Engineer: The target is a DUF960 domain-containing protein from Staphylococcaceae.

Target sequence: MKKFTTKTINHLVPKNVQSTLFSLVEKREIEYSRLFNKKPDYLSVFSLKILPNEIKIIFTQEDPEFNQIMTIKNSEYFAIDKIYIFRDDKSDDSFLTMLTPEEY

Starting minibinder: MTKKETNQVVKEFEPFFKKEFNGKKVLEPEVEPMSERNGVTRYLVKFRLEGEKDVHYVLLQKDNGKPVKLTDYEPV

Computed backbone of the complex, before any changes:
């Protein structure tokens, strides 16, 4: 699946955090489609709480409702606490874009 | 998308391209329409800038038919 970020995301968010969030969406896509033979919500919302040595991630989708909370190790501070990933299937290829809520 | 349609989209967003890329000429644009939702239309545009080797990507957005922004994208 093709993946894009905005320049803002690429500049502000550590690469390991970017990879983790993309992986969470891809895993959600696979698991939901396997269980229900259809695609989950195209919009994924990530709320981040950045702590000295970890990030608490709240991953939500609205329709169907989905909520997942997890923690990852992280030593880098970054000045963004909310990230969107959306999927577009209309083109020749499906792709994911990571961006800020203001860029959506 | 046809060449005519591609050129029209790029023309509609010309002020946004000029601002973002310091008036550099946009070469070989390819436009892919994305899903339209709630009156918001988005286009993914692949292009080159004059004097540059690398490909650029931008997302163009219209709200209810009106061009409103250009966001610079990077492939992962």
């Amino acid at each position: 699946m093709k993946k894009f970020t905005t320049k803002t995301i690429n500049h502000l968010v550590p690469k390991n955090v970017q990879s983790t969030l993309f992986s969470l969406v891809e895993k959600r896509e696979i698991e939901y489609s396997r269980l229900f033979n259809k695609k989950p919500d195209y919009l994924s919302v990530f709320s981040l709480k950045i702590l000295p040595n970890e990030i608490k991630i709240i991953f939500t989708q609205e329709d169907p409702e989905f909520n997942q909370i997890m923690t990852i190790k992280n030593s880098e501070y970054f000045a963004i606490d909310k990230i969107y990933i959306f999927r577009d299937d209309k083109s020749d290829d499906s792709f994911l874009t990571m961006l800020t809520p203001e860029e959506y | 998308m046809t060449k005519k349609e591609t050129n029209q989209v790029v023309k509609e967003f010309e002020p946004f391209f000029k601002k973002e890329f310091n008036g550099k000429k946009v070469l070989e644009p390819e436009v892919e329409p994305m899903s339209e939702r709630n009156g918001v239309t988005r286009y993914l545009v692949k292009f080159r800038l004059e004097g540059e080797k690398d490909v650029h990507y931008v997302l163009l957005q219209k709200d209810n038919g009106k061009p409103v922004k250009l966001t610079d994208y990077e492939p992962v």

All structures and outcomes discussed here are computed, not measured.

What comes of the binder replacements Ser35→Pro and Pro75→Glu?

Analyst: Ser35, in a loop, hydrogen-bonds to target Asp88, and Pro75, on strand 4, rests against target Phe4. The variant is inferior to the starting design by the score, and no reliable binding arrangement emerges. Losing either contact could be responsible.

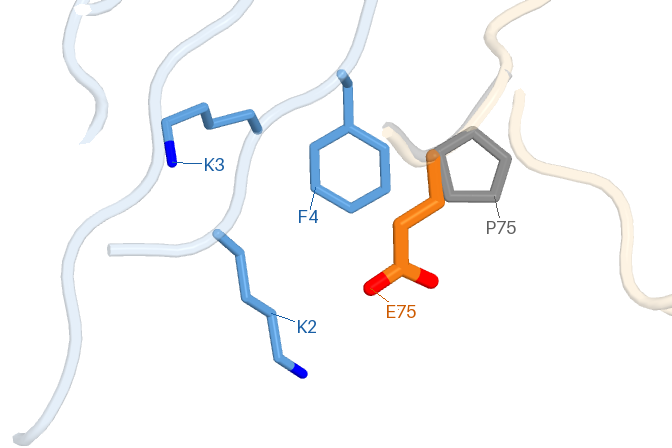
Pro75→Glu near target Lys2, Lys3 and Phe4, with the old side chain gray, the new one orange and target residues blue. Only one of the repeated predictions is pictured each time, with dashes for its possible hydrogen bonds; only those that persist from model to model count as bonds in the text.

Engineer: What about Ser35→Glu with Tyr73→Phe?

Analyst: Ser35 bonds to target Asp88, while Tyr73, on strand 4, touches target Phe4, Thr6 and Thr97. The calculation disfavors this pair, again without a dependable placement. Both variants remove Ser35, which suggests its hydrogen bonds matter, but neither isolates it.

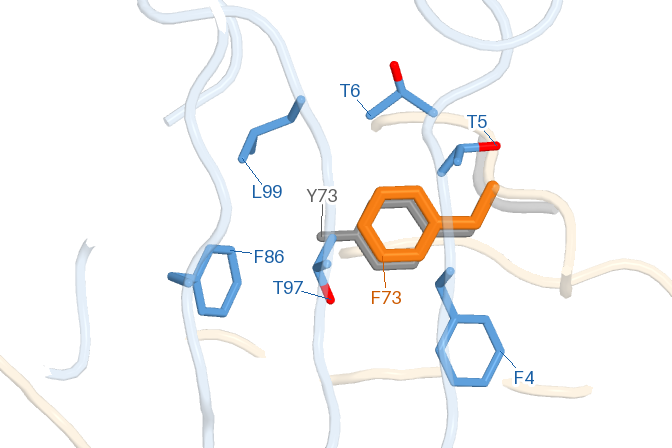
Tyr73→Phe near target Phe4, Thr6 and Thr97.

Engineer: And Tyr73→Leu alone?

Analyst: The tyrosine lies against target Phe4, Thr6 and Thr97. This variant is far superior by the score and becomes the parent, the design on which further replacements are made. Leucine keeps the Phe4 and Thr6 contacts. Binder Glu32, Leu59 and Thr71 gain contacts with target Lys2, Phe86 and Glu103, respectively. A smaller hydrophobic side chain may let the binder's sheet settle more closely.

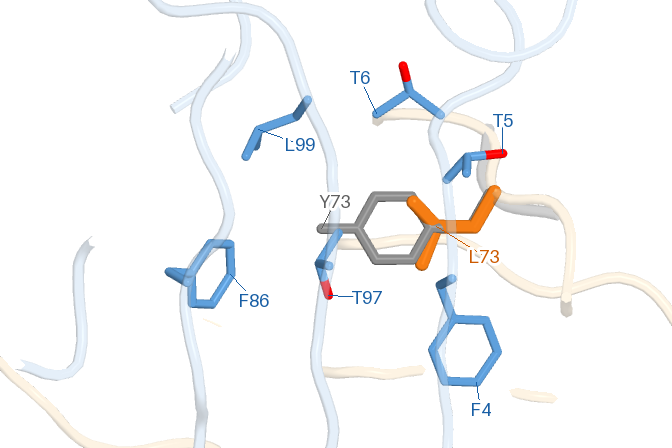
Tyr73→Leu near target Phe4, Thr6 and Thr97.

Engineer: How do Asp72→Leu and Val76→Asn fare?

Analyst: Asp72, on strand 4, pairs its backbone with target Lys7. The terminal Val76 does likewise with target Lys3 and also touches Phe4 and Phe22. The score is essentially unchanged, so the parent stays. Both backbone bonds survive, and asparagine trades target Phe4 for a hydrogen bond to Gln18. Backbone pairing can accommodate different side chains, which may explain the tolerance.

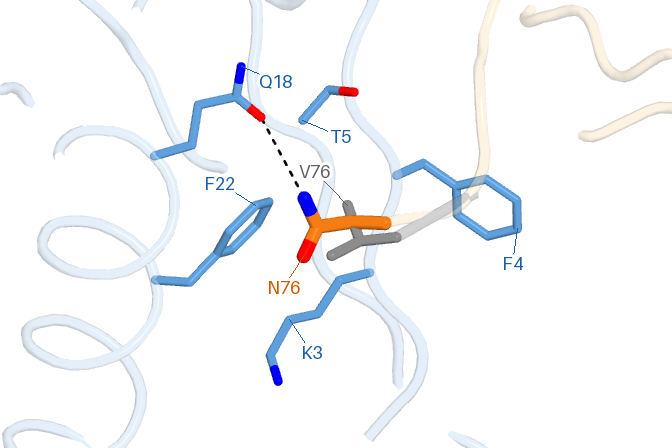
Val76→Asn near target Lys3, Gln18 and Phe22.

Engineer: What does Thr71→Ile do?

Analyst: Thr71, on strand 4, meets target Thr6 and Glu103. The calculation strongly disfavors the replacement. Isoleucine keeps both neighbors, but binder Met34 loses target Phe95, and binder Lys69 shifts a hydrogen bond from target Glu102 to Tyr104. A larger side chain without a hydroxyl probably suits this polar spot poorly.

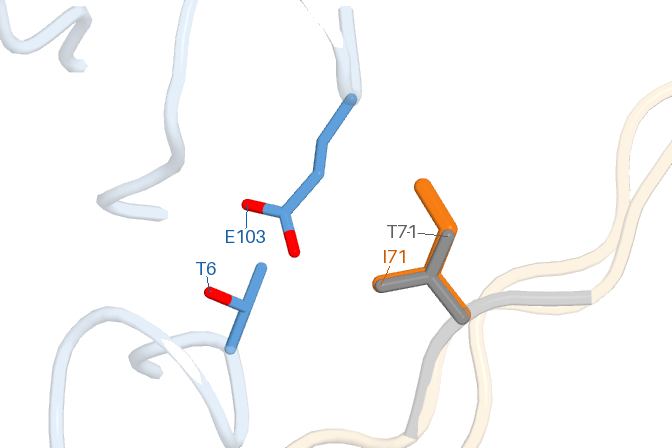
Thr71→Ile beside target Thr6 and Glu103.

Engineer: And Arg42→Ile?

Analyst: Arg42 extends from strand 2 to target Tyr104. By the score, the variant is far inferior. Isoleucine only grazes target Asp88, while binder Met34 loses target Phe86 and binder Ser35 loses its backbone bond to Asp88. Arginine's long chain can lie along an aromatic ring, and isoleucine likely lacks that reach.

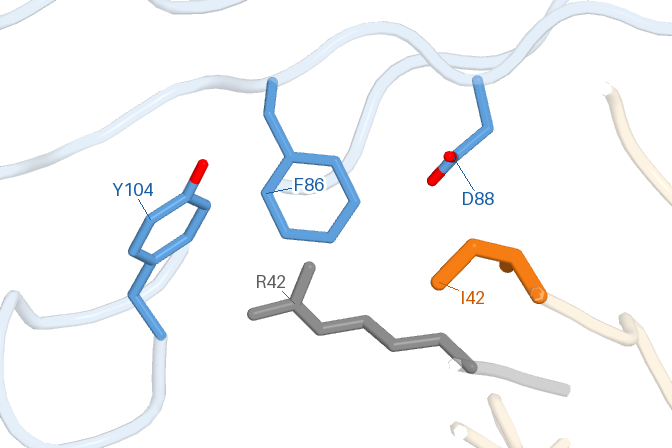
Arg42→Ile near target Phe86, Asp88 and Tyr104.

Engineer: What happens with Pro75→Tyr?

Analyst: Pro75 sits against target Phe4. The variant scores about level with the parent and is not kept. Tyrosine retains Phe4 and adds target Lys2, but binder Glu32 loses its salt bridge to that lysine, so the changes may offset each other.

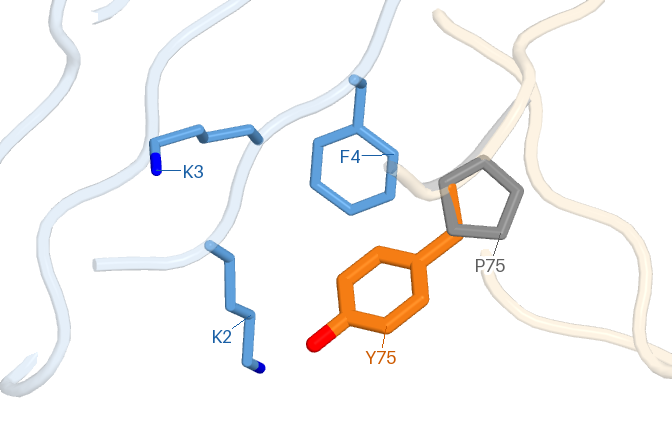
Pro75→Tyr near target Lys2, Lys3 and Phe4.

Engineer: How about Leu73→Val?

Analyst: Leu73 contacts target Phe4 and Thr6. Valine is disfavored by the calculation. It touches both and adds target Thr5, so its own contacts do not explain the decline. Perhaps its shorter shape fills the space less well.

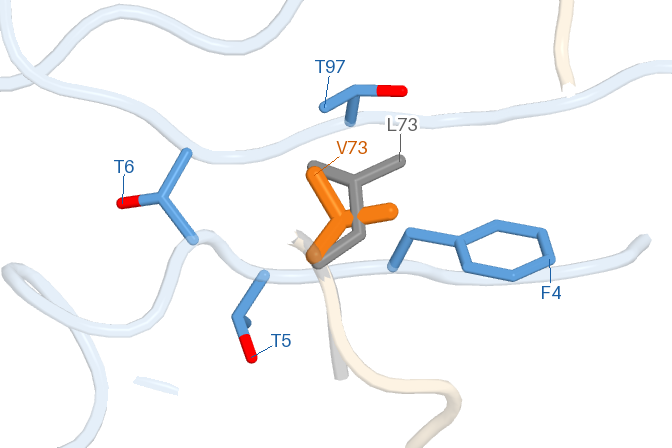
Leu73→Val near target Phe4, Thr5 and Thr6.

Engineer: What of Pro33→Leu with Glu74→Gln?

Analyst: Pro33, on strand 1, just brushes target Lys90. Glu74, on strand 4, pairs its backbone with target Thr5 and touches Lys7 and Asn10. This pair is far inferior by the score. Leucine stays peripheral, glutamine loses Lys7, and binder Met34 and Ser35 each lose some contact. Removing proline may loosen the adjoining loop, or the charge near Lys7 may matter, but the two cannot be separated here.

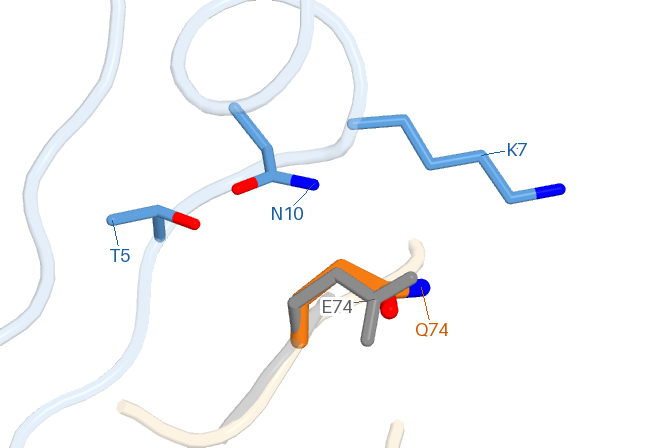
Glu74→Gln near target Thr5, Lys7 and Asn10.

Engineer: And Arg37→Val with Val76→Asp?

Analyst: Arg37, in a loop, leans on target Tyr42, and Val76 touches target Lys3, Phe4 and Phe22. The calculation disfavors the combination. Val37 keeps Tyr42, while Asp76 forms a salt bridge with target Lys15 but leaves both phenylalanines. Binder Ser35 also loses a bond to target Asp88. The new ion pair may not repay those losses, though either replacement could be at fault.

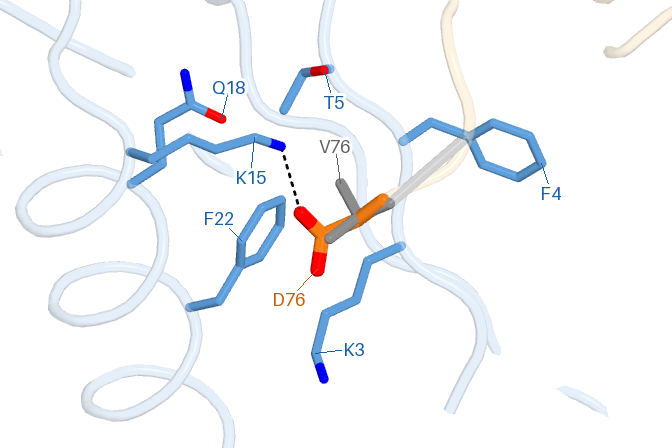
Val76→Asp near target Phe4, Lys15 and Phe22.

Engineer: What about Arg37→His with Asp72→Leu?

Analyst: Arg37 contacts target Tyr42, and Asp72 both touches target Lys7 and bonds to its backbone. The calculation favors this variant, making it the new parent. Both new residues keep those contacts, and binder Arg42 gains target Phe86. Binder Glu32, however, loses its salt bridge and sits near the like-charged target Asp88. Histidine may suit the tyrosine ring, and leucine the lysine's hydrocarbon stem. Asp72→Leu was earlier part of a neutral pair, but neither replacement appears alone, so the credit stays with both together.

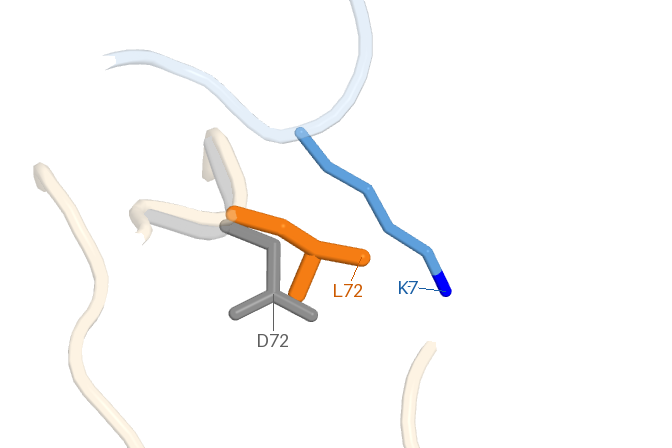
Asp72→Leu beside target Lys7.

Engineer: How does Glu74→Met fare?

Analyst: In this parent, Glu74 pairs with the backbone of target Thr5 and touches Asn10. The score hardly moves, and the parent stands. Methionine preserves both contacts, suggesting that the negative charge is dispensable here.

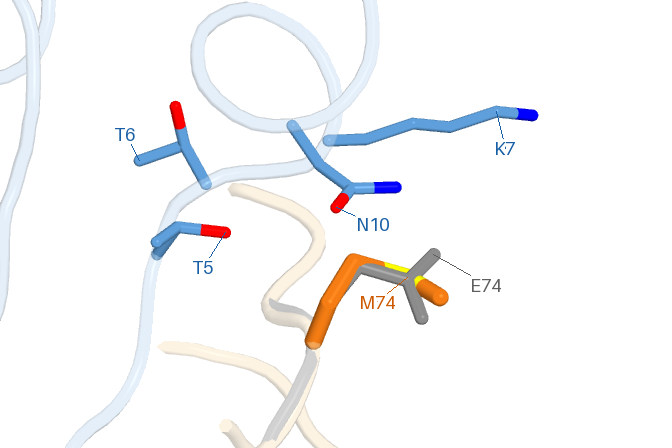
Glu74→Met near target Thr5, Lys7 and Asn10.

Engineer: And Tyr57→Met?

Analyst: Tyr57, on strand 3, lies against target Phe4. Methionine is inferior by the score. It still reaches Phe4, but binder Leu73 no longer does. A flexible chain may support this hydrophobic cluster less well than a ring.

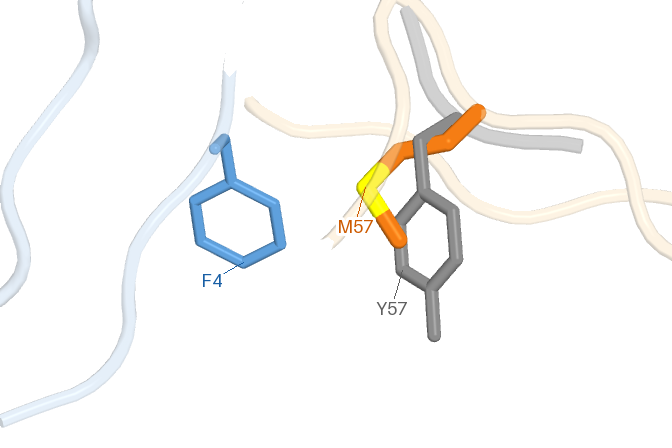
Tyr57→Met beside target Phe4.

Engineer: What follows from Glu32→Asp with Leu72→Glu?

Analyst: Glu32, on strand 1, hydrogen-bonds to target Ser91 near Asp88, and Leu72 lies along target Lys7. The pair is disfavored by the calculation. Glu72 adds a salt bridge to Lys7, but Asp32 makes no lasting contact, and binder Ser35 loses a bond to Asp88. Aspartate may be too short, although losing leucine could also contribute.

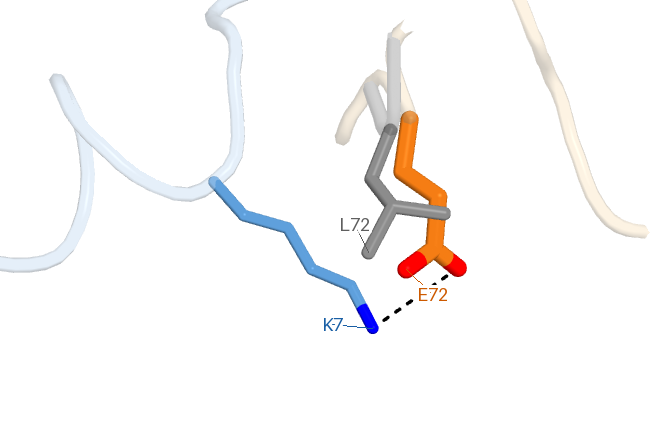
Leu72→Glu beside target Lys7.

Engineer: What about Tyr57→Phe?

Analyst: The tyrosine's partner is target Phe4. The result is roughly a tie, leaving the parent in place. Phenylalanine holds the same contact. Taken with the methionine variant, this suggests that the ring matters more than the hydroxyl.

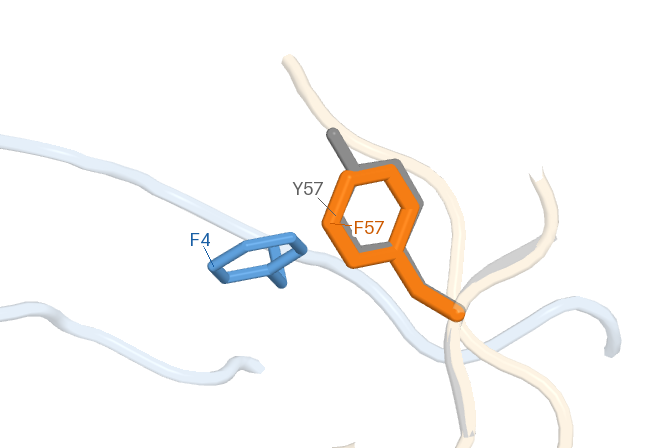
Tyr57→Phe beside target Phe4.

Engineer: And Pro75→Leu?

Analyst: Pro75 rests on target Phe4. The calculation has no real preference, so proline stays. Leucine touches Phe4 too, as tyrosine does, so several largely nonpolar shapes seem acceptable.

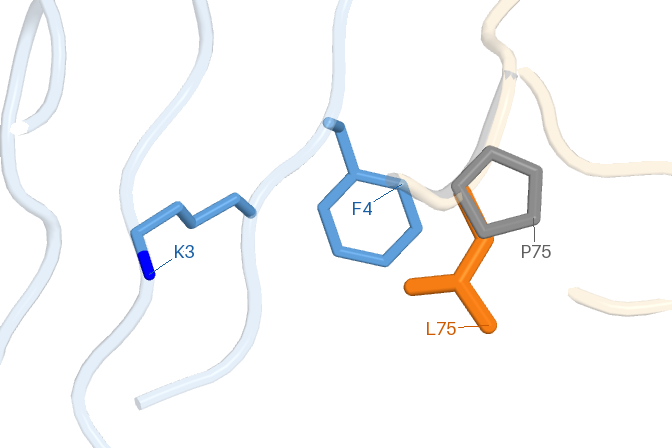
Pro75→Leu near target Lys3 and Phe4.

Engineer: What does Leu73→Arg do?

Analyst: Leu73 sits against target Phe4 and Thr6. Arginine is heavily disfavored by the calculation. It keeps only Phe4, and binder Glu32 loses its bond to target Ser91. A long, charged side chain is probably costly within this hydrophobic cluster.

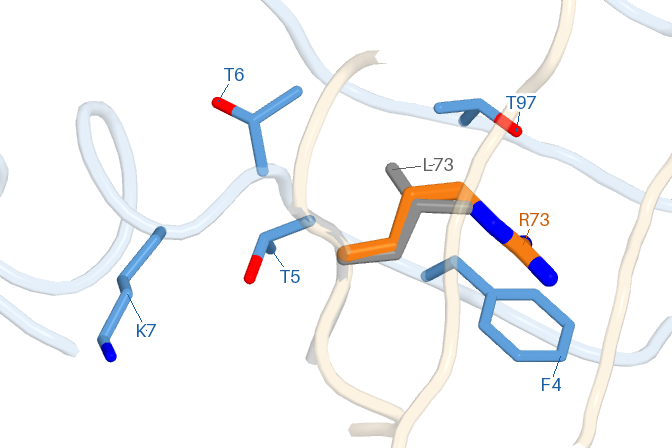
Leu73→Arg near target Phe4, Thr6 and Thr97.

Engineer: How about Val76→Tyr?

Analyst: Val76 bonds to the backbone of target Lys3 and touches Phe4 and Phe22. By the score, the variant is on a par with the parent, which is retained. Tyrosine keeps Lys3 and Phe22 and exchanges Phe4 for target Thr5 and Gln18. The chain end apparently has room for a ring but gains little from it.

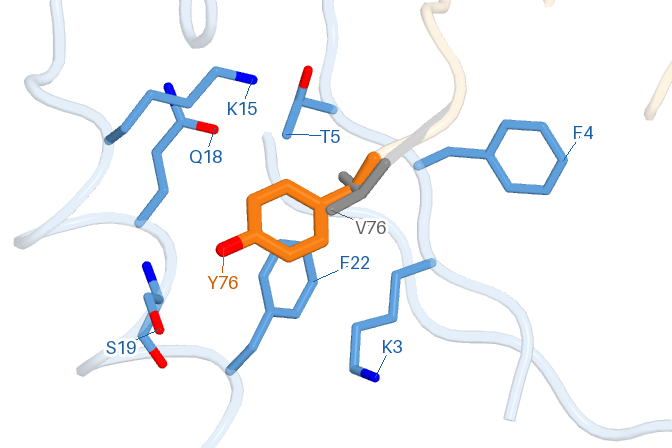
Val76→Tyr near target Lys3, Thr5, Gln18 and Phe22.

Engineer: Which design is best overall?

Analyst: The one carrying Tyr73→Leu, Arg37→His and Asp72→Leu. It is far superior to the start by the score, and its interface is predicted with confidence.

Its sequence: MTKKETNQVVKEFEPFFKKEFNGKKVLEPEVEPMSEHNGVTRYLVKFRLEGEKDVHYVLLQKDNGKPVKLTLLEPV

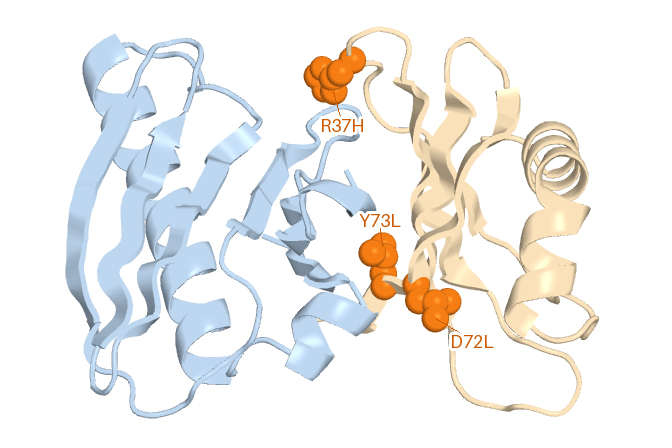
The final complex, with the target pale blue, the binder pale orange and side chains that differ from the start as orange spheres.

Engineer: What does this target want from a binder?

Analyst: The predictions favor a strand that pairs with the target's backbone, joining binder positions 72, 74 and 76 to target Lys7, Thr5 and Lys3. Around target Phe4, they favor a medium-sized aliphatic leucine at binder position 73 and an aromatic ring at 57, alongside the unvaried Leu44. Binder positions 74 to 76 tolerate some variety.

They also favor the binder's small, polar Thr71 beside target Thr6 and Glu103, and its long Arg42 against target Phe86 and Tyr104. The best design keeps binder Met34 on target Phe86 and Phe95, with hydrogen bonds from binder Ser35 and Glu32 to target Asp88 and Ser91. Binder His37 and Leu72 are favored as a pair.

In the binder, the predictions argue against isoleucine at 42 or 71, tyrosine, valine or arginine at 73, and methionine at 57. Replacing Glu32, Pro33 or Ser35 looks risky, though that evidence comes only from paired replacements. An added salt bridge is no assurance of better predicted binding, since the variants that gain one at 72 or 76 are both disfavored.